Mutational analysis of a nanobody designed against a NIPSNAP domain-containing protein

The target was a NIPSNAP domain-containing protein from Stappiaceae, with the sequence: MITCYIKYEIEPAKLNEFEEYARMWIPLVEKFGGTHHGYYLPHESPSDLAVCLFSFPSLADYEAYRAKSMEDADCQKAFRFAEETACIRRYDRHFLRPVT

The starting binder was a nanobody (VHH), with the sequence: QVQLVESGGGLVQPGGSLRLSCAASGSTLRRLSMGWYRQAPGKQRELVAHIKADGKIRYADSVKGRFTISRDNAKNTVYLQMNSLKPEDTAVYYCNERLGSSSGVGYYSERVEYSWGQGTQVTVSS

A model of the two together, with the target as the first chain:
């Protein structure tokens, strides 16, 4: 089991657009065999912070998901949406081992 | 530190043309895309055009057929040729680049950053 952690710096004026982007990705990760643990938006924190977490059984399963996502129409729609809105200023992606 | 230097903005009559340019300083980071966004008064910034590292180009529907993005890889410079300008094209035009790097930890980890120029004013008015 491997967990993908993404820390975002979002454009605060585009928070609604980022939330829409997040709603697209939750079912898309699960479509390709992942388990989504959610997106987390600012409540009592810096207004530009967002986080998401999702897991796959292995890095090999994550790689298969990424390859399939590049050709999937719904994933392509999500990629275009982020591009057009410019709601993301920066992100860092890391892969973590969960403690069970 | 990467910097973007924009030029070519100005005042033009409807139906006229302008050519914007944006020079990026050299970088050890992987340049993923370069392009142009614009922001009209009272509106949010929107995509105009961008070109990816693999040469794929995207335009906003409102500018297709009138604007052309191009790039000089040797100079790290992107251009926006704007023809048949309309009053609704009046905005501040921002150059943008997307840079990627590994986080330095692990093979699959990455950081992606977006960098913006200061903007150049384009005014289309008779």
């Amino acid at each position: 089991m491997i967990t993908c952690y993404i820390k975002y710096e979002i454009e605060p004026a585009k928070l609604n657009e980022f939330e829409e982007y997040a709603r697209m990705w939750i079912p898309l990760v699960e479509k390709f065999g992942g388990t989504h643990h959610g997106y987390y938006l600012p409540h009592e924190s810096p207004s530009d912070l967002a986080v998401c977490l999702f897991s796959f059984p292995s890095l090999a399963d994550y790689e298969a998901y990424r390859a399939k996502s590049m050709e999937d129409a719904d994933c392509q729609k999500a990629f275009r949406f982020a591009e057009e809105t410019a709601c993301i200023r920066r992100y860092d992606r890391h892969f973590l081992r969960p403690v069970t | 530190q990467v910097q973007l230097v924009e030029s070519g903005g100005g005042l033009v009559q409807p139906g006229g043309s302008l050519r914007l340019s944006c020079a990026a300083s050299g970088s050890t980071l992987r340049r993923l895309s370069m392009g142009w966004y614009r922001q009209a008064p009272g509106k949010q910034r929107e995509l105009v055009a961008h070109i990816k590292a693999d040469g794929k180009i995207r335009y906003a529907d409102s500018v297709k057929g009138r604007f052309t993005i191009s790039r000089d890889n040797a100079k790290n410079t992107v251009y926006l040729q704007m023809n048949s300008l309309k009053p609704e094209d009046t905005a501040v035009y921002y150059c943008n680049e997307r840079l990627g790097s590994s986080s330095g930890v692990g093979y699959y980890s990455e950081r992606v950053e977006y960098s913006w120029g200061q903007g150049t004013q384009v005014t289309v008015s008779s």

Residues are numbered sequentially along each chain, not by an antibody scheme. All structures and effects on binding described here were computed, not measured.

The site comprised a target strand running from R89 to F95, the loop residues A86 and I88, and neighbouring helices. In the starting model, the binder's CDR3 lay along the strand, its E110, V112 and Y114 making backbone hydrogen bonds with target R93, Y91 and R89. Its CDR2 and framework faced the helix bearing target R80, E83 and E84.

1. The first variant carried S109H in CDR3, where the serine had grazed target R93, H94 and F95. Following this mutation, the binder was predicted to bind less tightly than the starting design. The histidine hydrogen-bonded to target D92 and lay against H94, so the contacts did not explain the loss. The mutation was not kept.

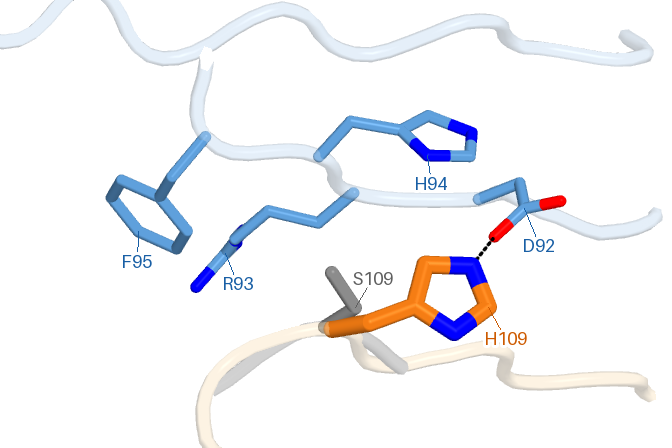
S109H beside target D92, R93, H94 and F95, with the old side chain in gray, the new one in orange and target residues in blue. Dashes in these pictures mark polar contacts in a single prediction; only those that persist from model to model count as bonds in the text.

2. R58Y replaced a CDR2 arginine that formed salt bridges with target E83 and E84 while resting against the like-charged R80. Predicted affinity was about the same. The tyrosine only brushed R80, and binder Q44 lost its packing against target K14. Relief of charge repulsion may have offset the lost salt bridges in this background. The starting design was retained.

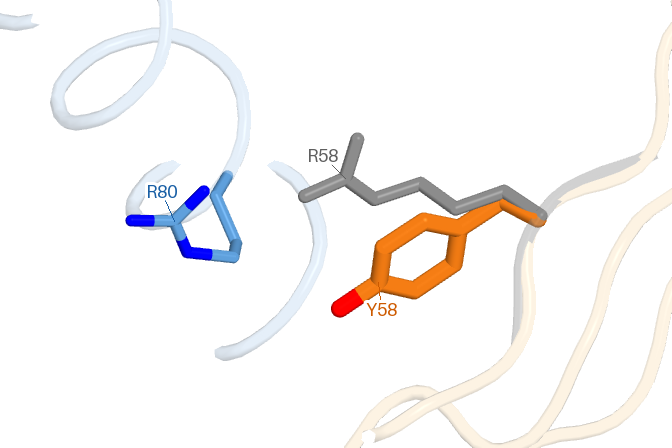
R58Y near target R80, with the old binder laid onto the new pose.

3. R58S was combined with R98M, E113R and Y114W in CDR3. Besides the R58 contacts, this involved R98, which grazed target E83; E113, which lay against R90; and Y114, which rested on I88 and R89. Together, these mutations greatly loosened predicted binding and were discarded. No reliable bound arrangement emerged. Placing an arginine beside target R90 may have been unfavourable, but no mutation could be singled out.

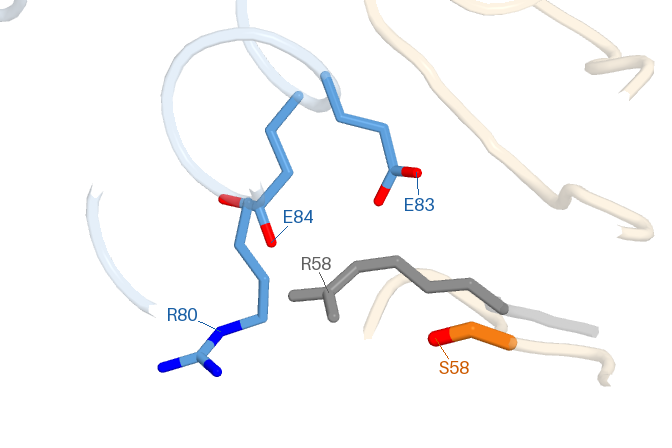
R58S with target R80, E83 and E84, the variant laid onto the earlier design's pose.

4. The next variant joined R58I, S103G, S109G and E113H. Binder R58, S109 and E113 made the contacts already described, whereas S103 had no stable partner. The model suggested much worse binding, and the starting design stood. The binder could not be placed with confidence. Lost charges and a more flexible, glycine-rich CDR3 were both possible causes.

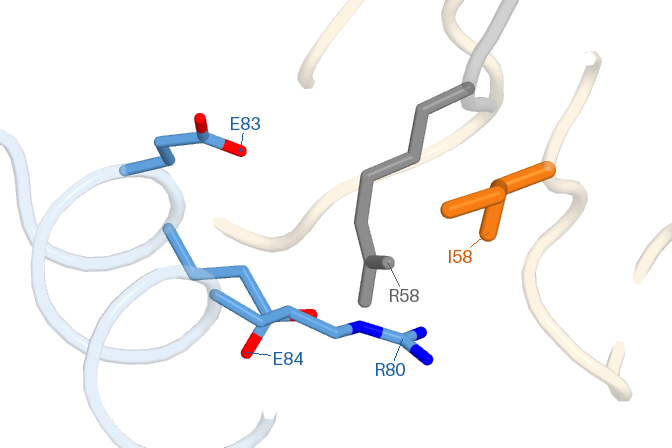
R58I with target R80, E83 and E84.

5. Y108L altered a CDR3 tyrosine that lay against target L59, E63 and F95 and hydrogen-bonded to E63. The modelled complex appeared about as stable as before. Leucine touched the same residues without the hydrogen bond, suggesting that the hydroxyl contributed little. The tyrosine was retained.

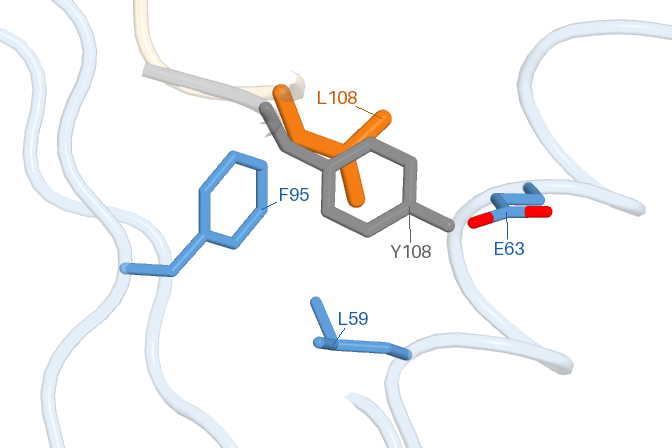
Y108L with target L59, E63 and F95.

6. R98K exchanged a CDR3 arginine in marginal contact with target E83. This mutation was expected to strengthen the complex, and the variant became the best design so far. The lysine made no lasting target contact, and binder Q44 no longer rested on target K14. The contacts offered no explanation, although an effect on the shape of CDR3 was possible.

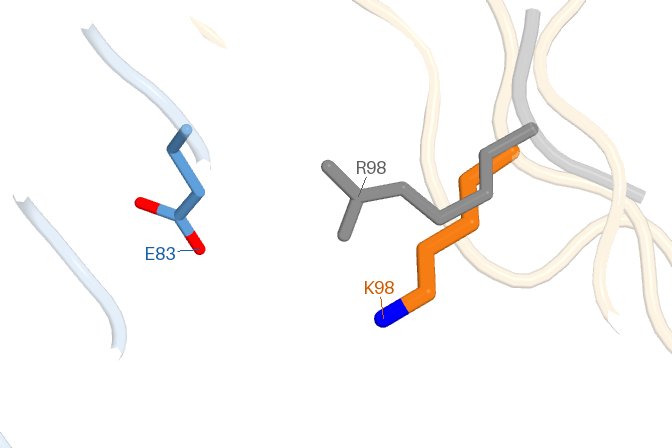
R98K near target E83.

7. E113S removed a glutamate that, in the R98K background, both lay against target R90 and formed a salt bridge with it. With serine, the binder was predicted to hold the target less tightly. Contact with R90 persisted without the charge pairing, whose loss probably mattered in this background. The mutation was not kept.

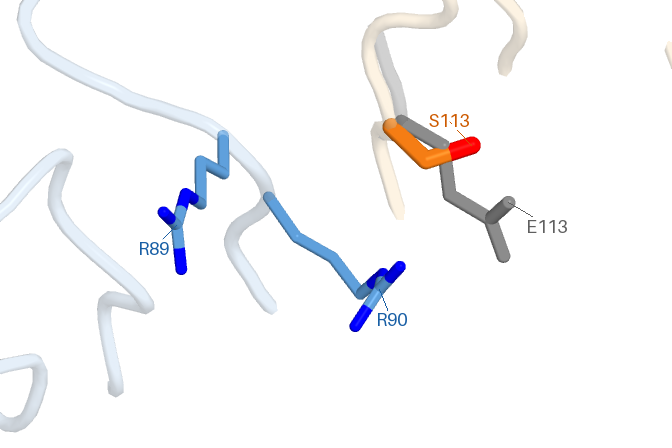
E113S with target R89 and R90.

8. Y108E and E113D were introduced together, changing the tyrosine on target L59, E63 and F95 and the glutamate paired with R90. Computed affinity was essentially unaltered, and neither was adopted. D113 kept the R90 salt bridge. E108 turned to target Y62, R66 and R93, hydrogen-bonding to the tyrosine and pairing with both arginines, while binder V105 took up contact with E63 and F95. However, binder E110 lost its R93 salt bridge and Y91 packing, and R111 its packing against D92. Gains and losses apparently cancelled.

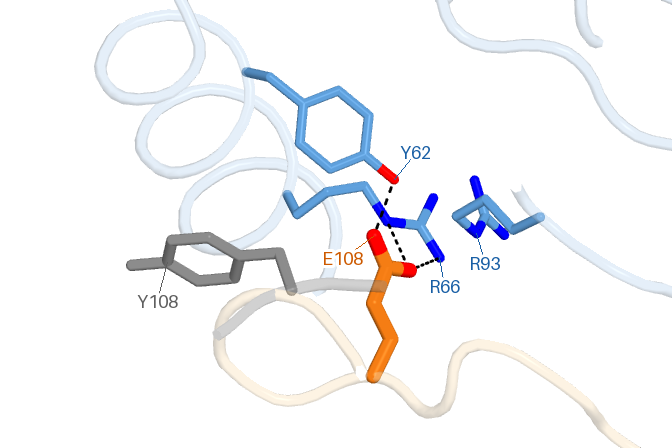
Y108E with target Y62, R66 and R93, the old binder laid onto the new pose.

9. R58Y was next combined with Y107N, V112I and E113P. Binder R58 lay against target R80 and paired with E83, Y107 grazed E63, V112 rested on and backbone-bonded to Y91, and E113 paired with R90. Introduced into the best design so far, the set sharply weakened predicted binding and was dropped. No dependable pose was obtained. Proline may have distorted the paired CDR3 strand, although its effect was not isolated.

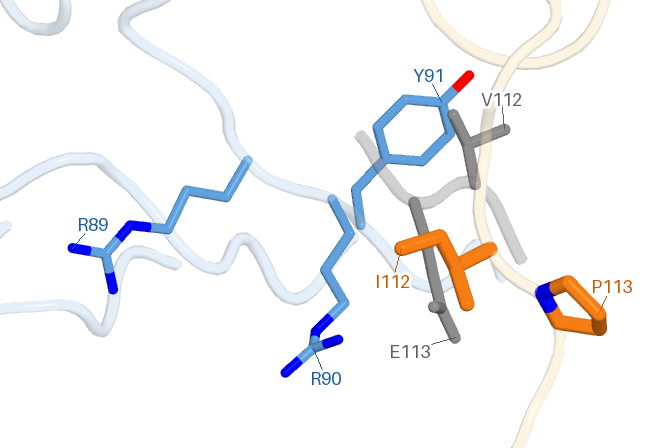
V112I and E113P with target R89, R90 and Y91.

10. E113Y, made alone, again replaced the glutamate paired with target R90. The binder was computed to bind worse, so the glutamate stayed. Tyrosine lay against R90, but this contact evidently did not compensate for the salt bridge here, consistent with the serine result.

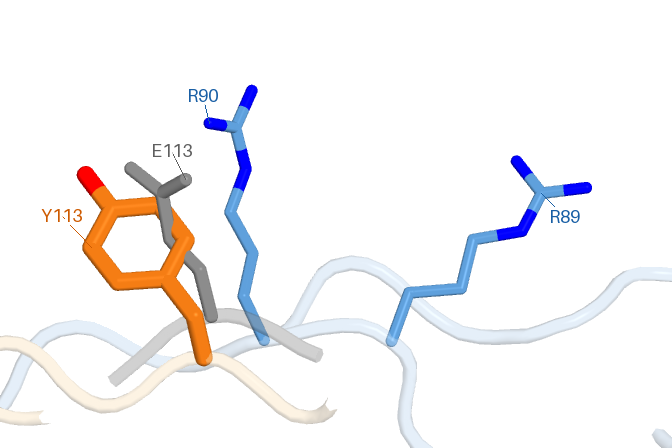
E113Y with target R89 and R90.

11. M34S changed a CDR1 residue with no sustained target contact. The modelled complex appeared more stable, and this variant became the best design so far. The serine also stayed clear of the target, so any benefit was presumably indirect, perhaps through how the nanobody's core supported its loops.

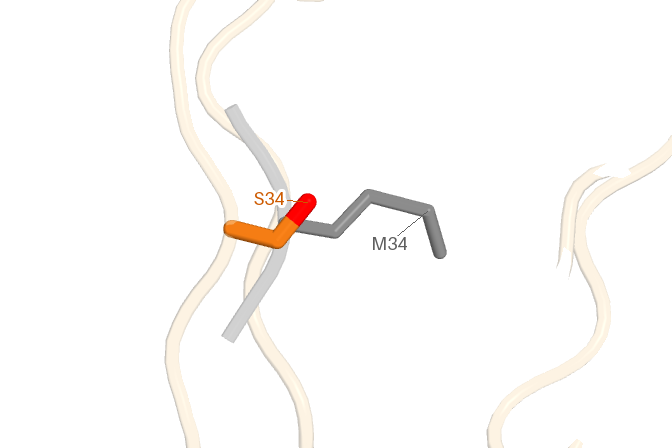
M34S, with no target residue close enough to be drawn.

12. G100A added a methyl group at a CDR3 position that did not engage the target. It was expected to leave binding roughly unchanged and was not adopted. The alanine found no partner. Binder E110 lost its hydrogen bond to target Y91, which suggested that this bond was dispensable.

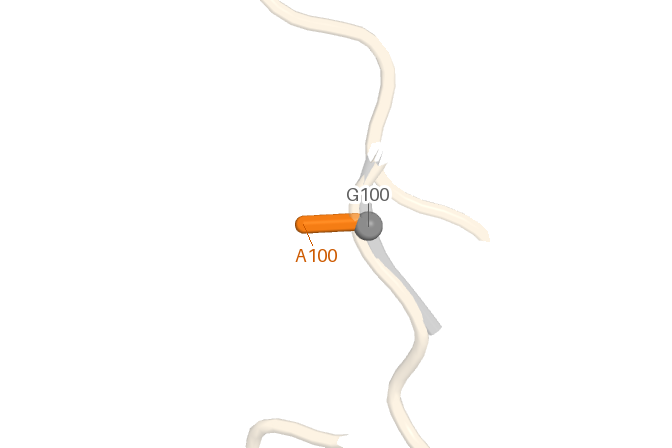
G100A, with no target residue close enough to be drawn.

13. H50K replaced a CDR2 histidine lying against target E83. With lysine, predicted binding was less tight, and the histidine was retained. K50 gained a salt bridge with E83, but binder R58 lost its own, Y37 lost its hydrogen bond to the E83 backbone, and E110 its bond to Y91. The lysine seemed to compete for an already well-engaged glutamate.

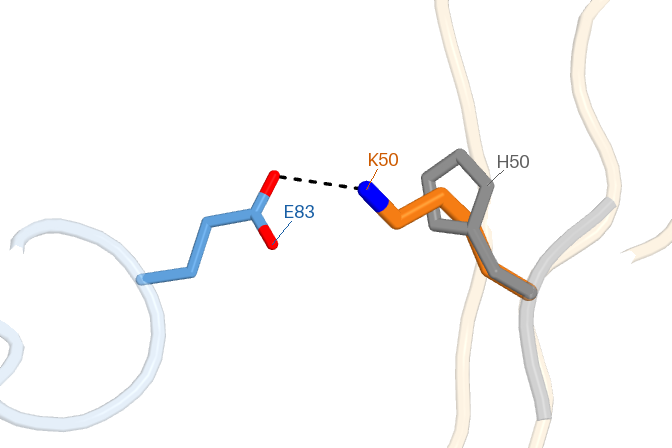
H50K with target E83, the old binder laid onto the new pose.

14. R58Y was tested alone again, now alongside the accepted R98K and M34S, with the arginine still against target R80 and paired with E83 and E84. Predicted affinity fell, and the arginine stayed. The tyrosine made no persistent contact, while binder H50 lost its contact with E83 and E110 its bond to Y91. These wider losses may explain why a previously neutral mutation was costly here.

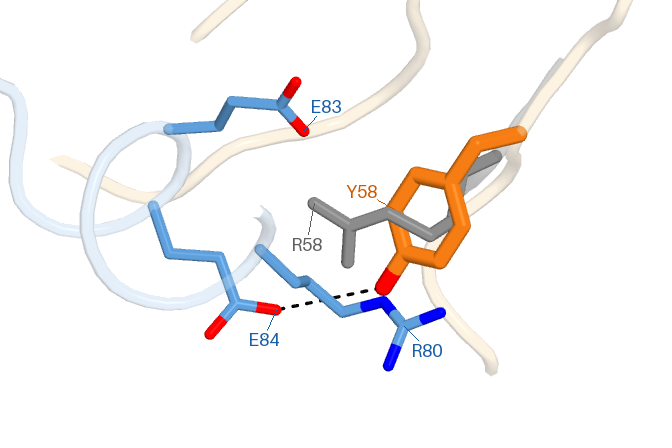
R58Y with target R80, E83 and E84.

15. R58Y was then paired with S109H, replacing the same arginine and the serine that grazed target R93, H94 and F95. The pair loosened modelled binding and was not kept. Y58 only brushed R80, H109 lay against H94 without bonding to D92, and the E110 bond to Y91 disappeared. The histidine apparently could not make up for the missing arginine.

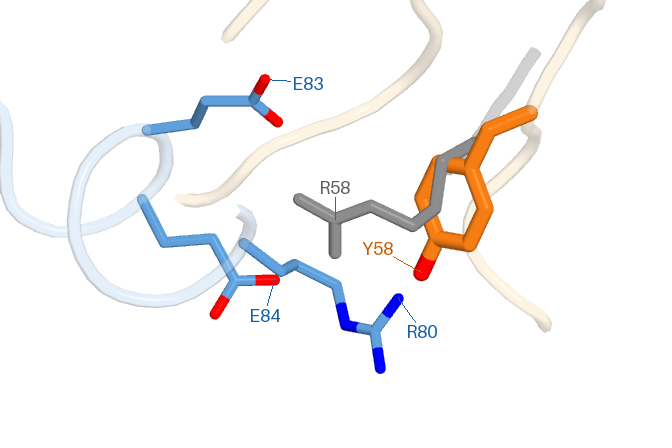
R58Y, from the paired variant, with target R80, E83 and E84.

16. S101E, Y107G, S109H and E113Y were combined in CDR3. Binder S101 and Y107 had no stable contacts, S109 grazed the strand's end, and E113 now lay against target R90 without a salt bridge. This binder was predicted to bind better and became the best design so far. H109 hydrogen-bonded to target D92 and H94 and rested on the latter, while Y113 lay against R90. E101 and G107 made no lasting contact, and E110 lost its bond to Y91. S109H and E113Y had each been unfavourable alone, so context evidently mattered; glutamate 113, for instance, no longer had a salt bridge to lose. No single mutation could be credited.

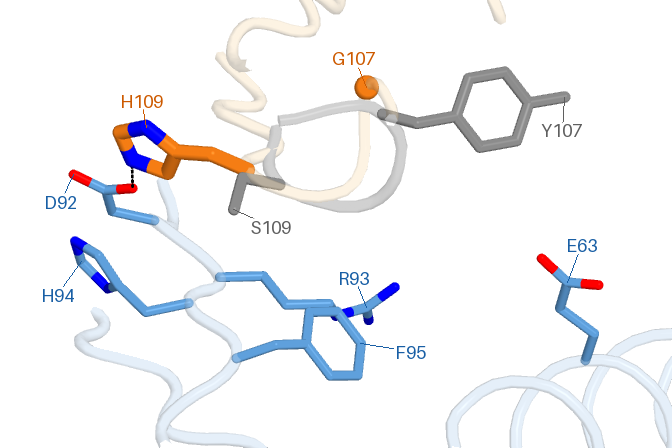
S109H and Y107G with target E63, D92, R93, H94 and F95.

17. K52R in CDR2 was combined with S102Y in CDR3. The lysine by then only grazed target E83, and the serine had no stable partner. The modelled complex appeared more stable, and both mutations were carried forward. Neither new side chain held a contact with the target, leaving the gain unexplained.

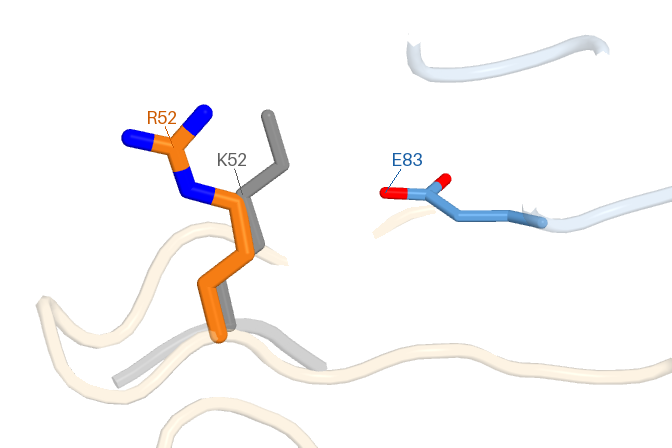
K52R near target E83.

18. H50F, E110V, V112Q and Y114G were introduced together. Binder H50 lay against target E83, E110 paired with R93, V112 rested on Y91, and Y114 covered I88, R89 and Y91; the three CDR3 residues also made the backbone bonds to the strand. The set was expected to weaken the complex severely and was discarded. No credible pose remained, probably because side chains supporting the strand pairing were lost at once, although H50F may have contributed.

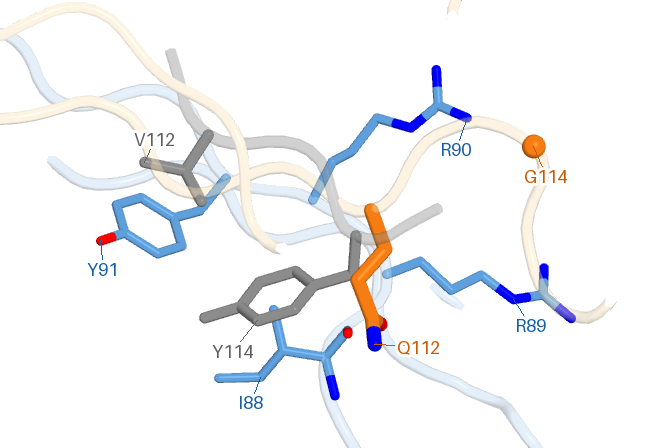
Y114G and V112Q with target I88, R89, R90 and Y91, the variant laid onto the earlier design's pose.

The best design overall was variant 17, carrying M34S, K52R, R98K, S101E, S102Y, Y107G, S109H and E113Y. Its interface was modelled with confidence, and it was predicted to bind far better than the starting design.

Its sequence was: QVQLVESGGGLVQPGGSLRLSCAASGSTLRRLSSGWYRQAPGKQRELVAHIRADGKIRYADSVKGRFTISRDNAKNTVYLQMNSLKPEDTAVYYCNEKLGEYSGVGGYHERVYYSWGQGTQVTVSS

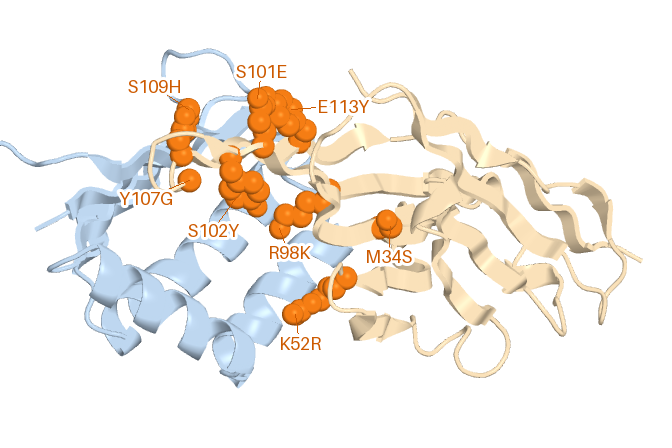
The final complex, with the target in pale blue, the binder in pale orange and side chains differing from the start as orange spheres.

Overall, the predictions favoured a CDR3 paired with the target strand through binder positions 110, 112 and 114. The preferred design placed glutamate at 110 against target R93, arginine at 111 against D92, valine at 112 against Y91, and tyrosine at 114 over I88, R89 and Y91. Position 108 accepted tyrosine or leucine against L59, E63 and F95. Histidine at 109 and tyrosine at 113 were favoured only in combination with other changes; where an acid at 113 paired with R90, keeping it was preferable.

On the helical side, the predictions favoured binder R58 against target E83 and E84, supported by Y37, L47 and H50, with W116 on A86. They argued against a competing lysine at 50 and against multiple mutations that risked disturbing the paired strand. Several predicted gains came from positions without lasting target contacts, so residues away from the interface were also worth varying.